# Mutating a minibinder against a DUF4376 domain-containing protein

The target is a DUF4376 domain-containing protein, with this sequence: MATINWNDSLQHAKELKELELNVKCNEAILGRFKATVDGVEYYFSNDGEAQDNFKLIDKAFDRGWTTEEKWTAYDEFGNVVRVILTKEKFDPVFYQHMLHIQSNISKFRDVLMPKVKAATTIQEINEIVW

The starting minibinder is: SAADYKRRLDRFVERVGRRAGFSDEQIRELKRKASAQVDFERASDSQLQAVKLFILQQARRSGSFEEFAAAL

Predicted structure:
Amino acid sequence: MATINWNDSLQHAKELKELELNVKCNEAILGRFKATVDGVEYYFSNDGEAQDNFKLIDKAFDRGWTTEEKWTAYDEFGNVVRVILTKEKFDPVFYQHMLHIQSNISKFRDVLMPKVKAATTIQEINEIVW
Amino acid sequence: SAADYKRRLDRFVERVGRRAGFSDEQIRELKRKASAQVDFERASDSQLQAVKLFILQQARRSGSFEEFAAAL
Repeated sequence: MATINWNDSLQHAKELKELELNVKCNEAILGRFKATVDGVEYYFSNDGEAQDNFKLIDKAFDRGWTTEEKWTAYDEFGNVVRVILTKEKFDPVFYQHMLHIQSNISKFRDVLMPKVKAATTIQEINEIVW
Repeated sequence: SAADYKRRLDRFVERVGRRAGFSDEQIRELKRKASAQVDFERASDSQLQAVKLFILQQARRSGSFEEFAAAL
């Protein structure tokens, strides 16, 4: 039968760790992020549909197709709140959306992957966690 | 979409199987077993990531293709 050798070599341990960290990064990106609207902190979804909607509505504001959009958010207790976003209020939320994605990608690419690449033992690889 | 989720899961299983050195036949079996774990019509992005992590956990714990396939 086929031999699994990823537990038997440093290079395979690195490859599996890379896959694990990438999945963890994507899981984190899909999580909610915080943004402030009218002085109140809310949580916003960032699943695939939400990410697409952010891009669409950003374009719609830029083109003048809309002046306000109702948006589903969550308070600190997880309750659904519908917030009204004009462009002025949307732009800071969209900025936090971007930072949420970028900070997770940077954690993966700039913090954790260098540790994986520098590791010289399987034990060091096993200690690298999201 | 359901088709998109299935395609993404199949691609992920392909990467795991190739890195493990499995044959094309073995990878097809893993895809079939992984797909059986997911109701793609009701799937979400978060559920897909959770399934991927489960697959990686079983791959790490397995010493052979047979053990890995049985765990899926």

Every structure and outcome here is a model's prediction of the interface, and none comes from an experiment.

1. What does A59→L do in the binder's third helix, where alanine rests against the target's W6? The variant is predicted to bind worse, and the model cannot place it with confidence. Leucine's branched side chain may fit poorly beside the tryptophan ring.

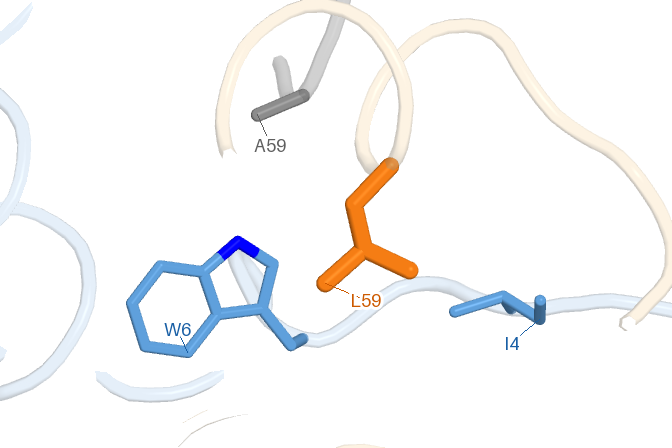
A59→L near the target's I4 and W6, with the old side chain in gray, the new one in orange and target residues in blue. In every panel, a dashed line is a polar contact in that particular model; the discussion ignores those that don't recur across predictions.

2. How does V16→T fare in the first helix, where valine also touches the target's W6? Predicted binding is weaker, and the binder's position becomes uncertain. Threonine keeps valine's shape but trades a methyl for a hydroxyl, which probably suits this greasy contact less well.

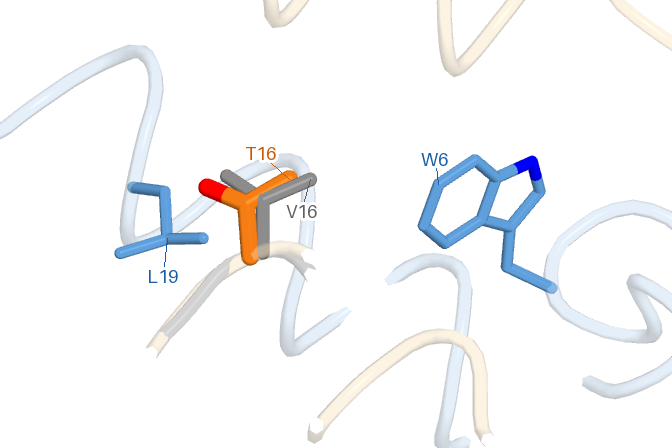
V16→T, overlaid on the earlier design's pose, with the target's W6 and L19.

3. What about G63→W/S64→V, at loop residues that only graze the target's I4? The pair is predicted to destabilize the complex, leaving no reliable binding mode. Losing a flexible glycine or adding bulk could strain the loop, but the two effects cannot be separated.

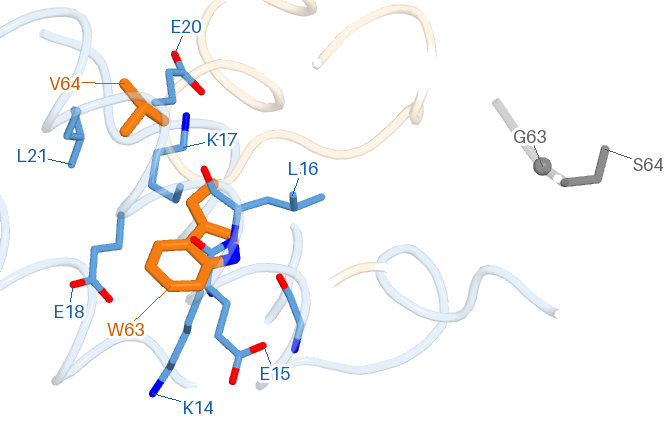
G63→W/S64→V, overlaid on the earlier design's pose, with the target's H12, K14 to E18, E20 and L21.

4. What happens with A59→P, replacing the alanine beside the target's W6? This variant underperforms in silico and has no dependable placement. Proline lacks the amide hydrogen that helical hydrogen bonding needs, so it may distort the third helix.

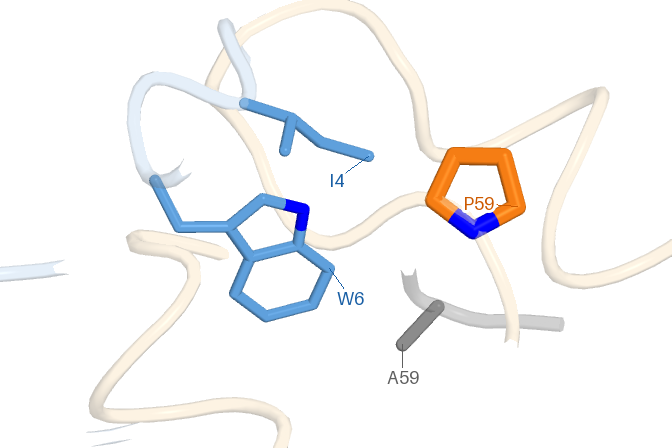
A59→P, overlaid on the earlier design's pose, with the target's I4 and W6.

5. Does R19→F matter, given that this first-helix arginine hydrogen-bonds to the backbone of the target's E15 and touches the target's L19? Predicted binding is about the same, so the baseline stays. Phenylalanine lies against the target's W6, E15 and L19, and that nonpolar contact may roughly offset the lost hydrogen bond.

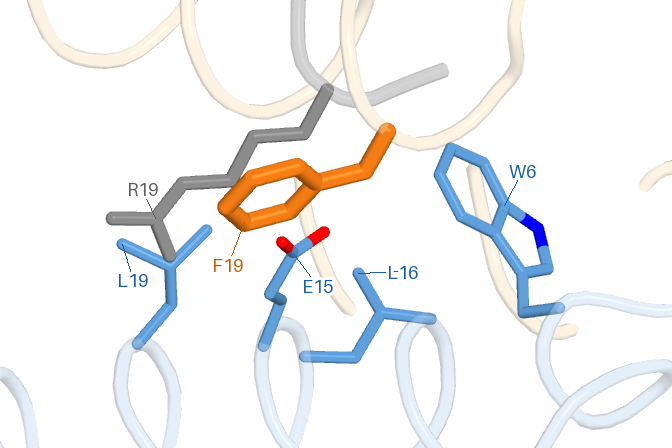
R19→F with the target's W6, E15, L16 and L19.

6. How does A59→R play out, putting a long, charged side chain where alanine meets the target's W6? It is inferior by the score, and the model settles on no clear arrangement. The largely nonpolar surroundings may offer little to compensate a partly buried charge.

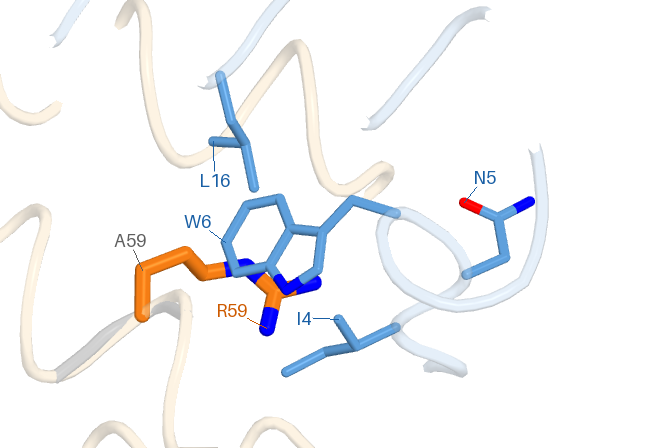
A59→R, overlaid on the earlier design's pose, with the target's I4, N5, W6 and L16.

7. What comes of V16→I/A59→Y, which enlarges two residues that touch the target's W6? The variant is predicted to bind better and becomes the baseline. Y59 nestles against the target's W6, H12 and L16 and hydrogen-bonds to H12, while I16 just brushes the target's L19. The binder's A20 loses W6, and its R19 gains contact with the target's E15. Tyrosine looks like the main contributor, though this pair alone cannot establish that.

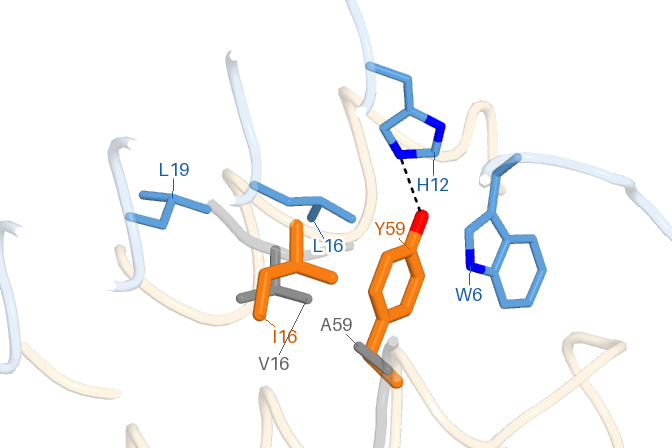
V16→I/A59→Y with the target's W6, H12, L16 and L19.

8. What is the effect of Q49→L in the third helix, where glutamine now lies against the target's N26 and E27? The variant performs on a par with the baseline in silico and is not kept. Leucine retains those neighbors and adds the target's V23 and L30. Elsewhere, the binder's Y59 gains a backbone hydrogen bond to the target's W6, and the binder's R15 loses the target's L19, so the changes may cancel.

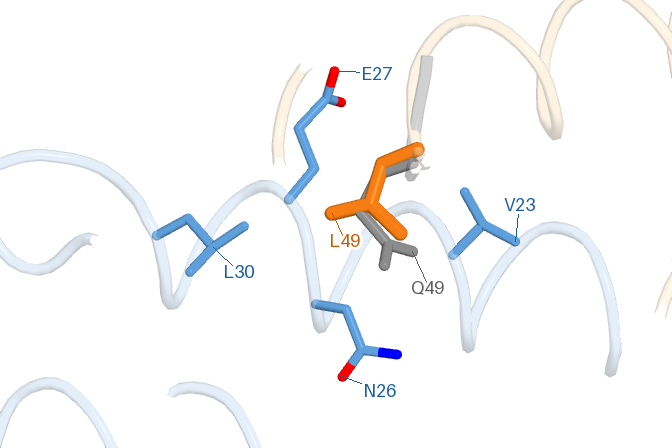
Q49→L with the target's V23, N26, E27 and L30.

9. How does K52→I fare, replacing a third-helix lysine that leans on the target's V23? Predicted binding is much weaker, with no trustworthy pose. A greasy residue seems a natural partner for valine, but the shorter, branched isoleucine may be unable to follow lysine's slender chain.

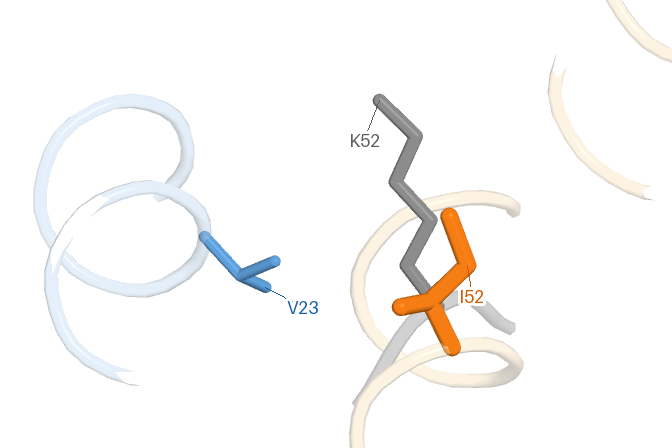
K52→I with the target's V23.

10. What does Y59→L do to the site where tyrosine meets the target's W6, H12 and L16? It is predicted to destabilize the complex severely, and the binder's placement is unresolved. Leucine offers neither a flat ring nor a hydroxyl for H12. Because I16 is still present, the isoleucine evidently cannot sustain the earlier gain with leucine at 59.

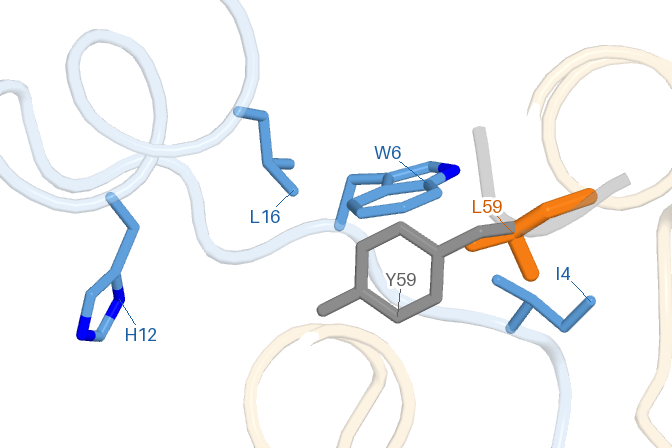
Y59→L with the target's I4, W6, H12 and L16.

11. And K52→R, which keeps the positive charge on the residue touching the target's V23? The variant is predicted to bind worse, without a convincing docked structure. Charge alone seems insufficient, and arginine's broad tip may fit less easily than lysine's.

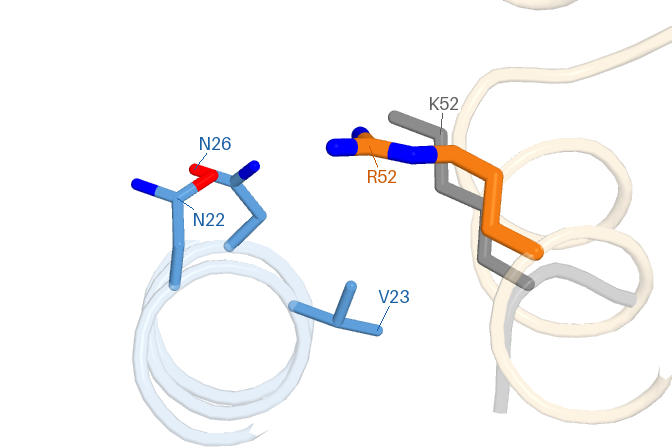
K52→R with the target's N22, V23 and N26.

12. What if K52→E reverses the charge beside the target's V23? This mutation underperforms in silico and leaves the pose in doubt. Glutamate might be repelled by the target's acidic helix. Since nonpolar, positive and negative replacements all lose, lysine's particular reach and shape may matter too, though its contact with V23 does not fully explain the sensitivity.

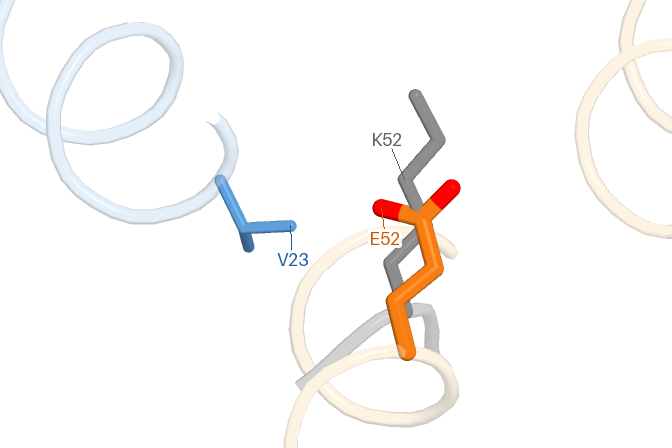
K52→E with the target's V23.

13. How does Y59→F/S64→T fare, altering both the tyrosine bonded to the target's H12 and a loop serine with no consistent target contact? The pair is inferior by the score, and its binding mode is uncertain. Phenylalanine keeps the ring but cannot make the same hydrogen bond. That suggests the hydroxyl matters, although threonine could share the blame.

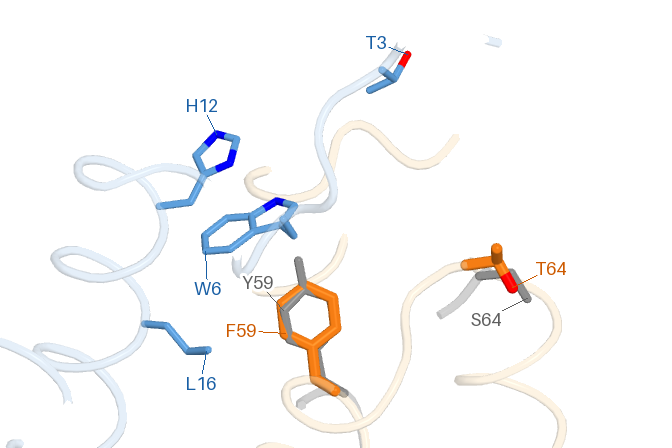
Y59→F/S64→T with the target's T3, W6, H12 and L16.

14. What follows from Y59→G, removing the side chain that spans the target's W6, H12 and L16? Predicted binding is weaker. G59 makes a backbone hydrogen bond to W6, and the binder's I16, A20 and F68 close in on that tryptophan, but position 59 no longer reaches H12 or L16. As the only change, this supports a real contribution from tyrosine's side chain in the model.

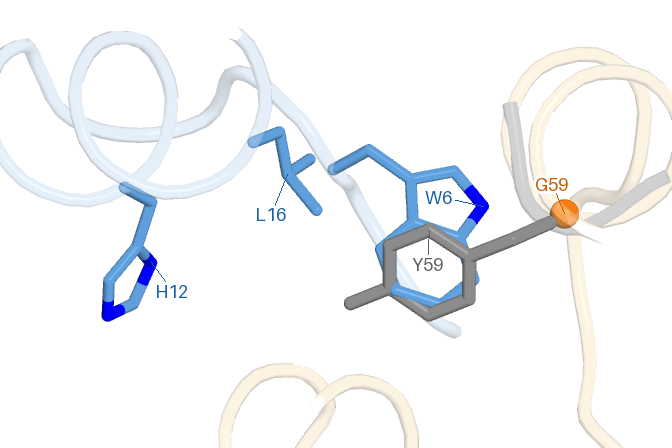
Y59→G with the target's W6, H12 and L16.

15. What does R19→L bring, when arginine forms a salt bridge and a backbone hydrogen bond with the target's E15 and touches the target's L19? The variant is predicted to bind far better and takes over as the baseline. The new leucine sits against the target's H12, E15 and L16, and the binder's R60 also gains contact with L16. Compact nonpolar packing beside Y59 is probably worth more than the exposed polar bonds. Phenylalanine was neutral here, but it had a different shape and was tested before Y59 arrived.

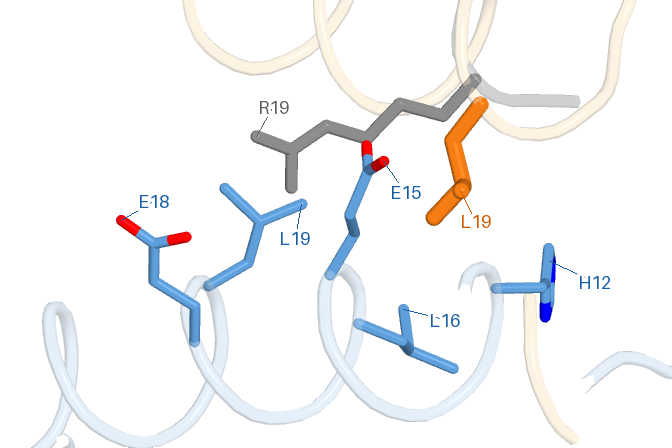
R19→L with the target's H12, E15, L16, E18 and L19.

16. What about L53→R, at a third-helix leucine that touches the target's V23? It is predicted to stabilize the complex and is kept. Arginine gives up V23 for a salt bridge with the target's E27, a pairing that likely suits this acidic stretch. The binder's Y59 also gains a backbone hydrogen bond to the target's W6, and its R60 settles against the target's E20.

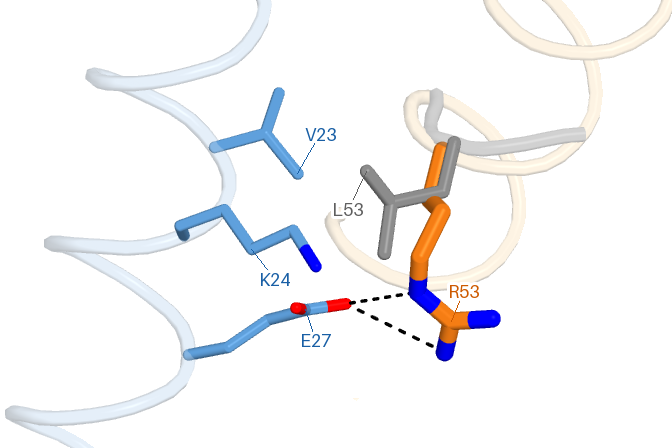
L53→R with the target's V23, K24 and E27.

The best design carries V16→I/R19→L/L53→R/A59→Y. It has a confidently modelled interface and is predicted to bind far better than the starting minibinder.

Its sequence is: SAADYKRRLDRFVERIGRLAGFSDEQIRELKRKASAQVDFERASDSQLQAVKRFILQQYRRSGSFEEFAAAL

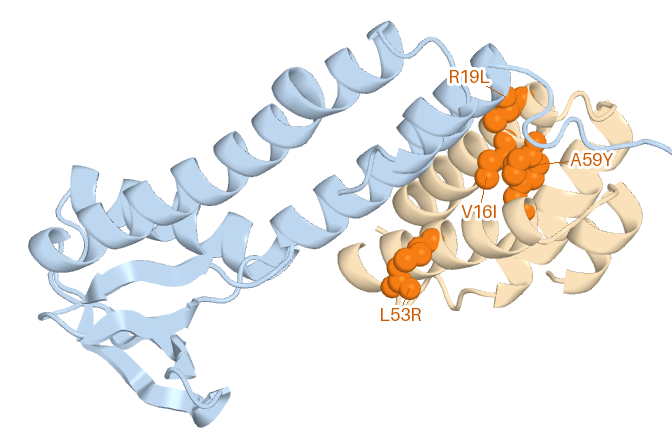
The whole final complex, with the target in pale blue, the binder in pale orange and the side chains that differ from the start as orange spheres.

The predictions favor a binder that covers the target's W6, H12 and L16 with well-fitted side chains. Tyrosine at binder position 59 supplies a ring for packing and a hydrogen bond to H12, and leucine at 19 covers the adjoining surface. Isoleucine at 16 accompanies them, though its own value is untested.

Along the target's helix, the predictions favor lysine at 52 against V23 and arginine at 53 opposite E27. The binder's R60 pairs with the target's E20, while its F12, F22 and L56 add nonpolar contact, but none of these was varied. Position 49 accepts glutamine or leucine.

The changes to avoid, by these predictions, are leucine, proline, arginine or glycine at 59, threonine at 16, and isoleucine, arginine or glutamate at 52. Phenylalanine at 59 and larger residues in the 63–64 loop also look unfavorable, though they were tested only in pairs.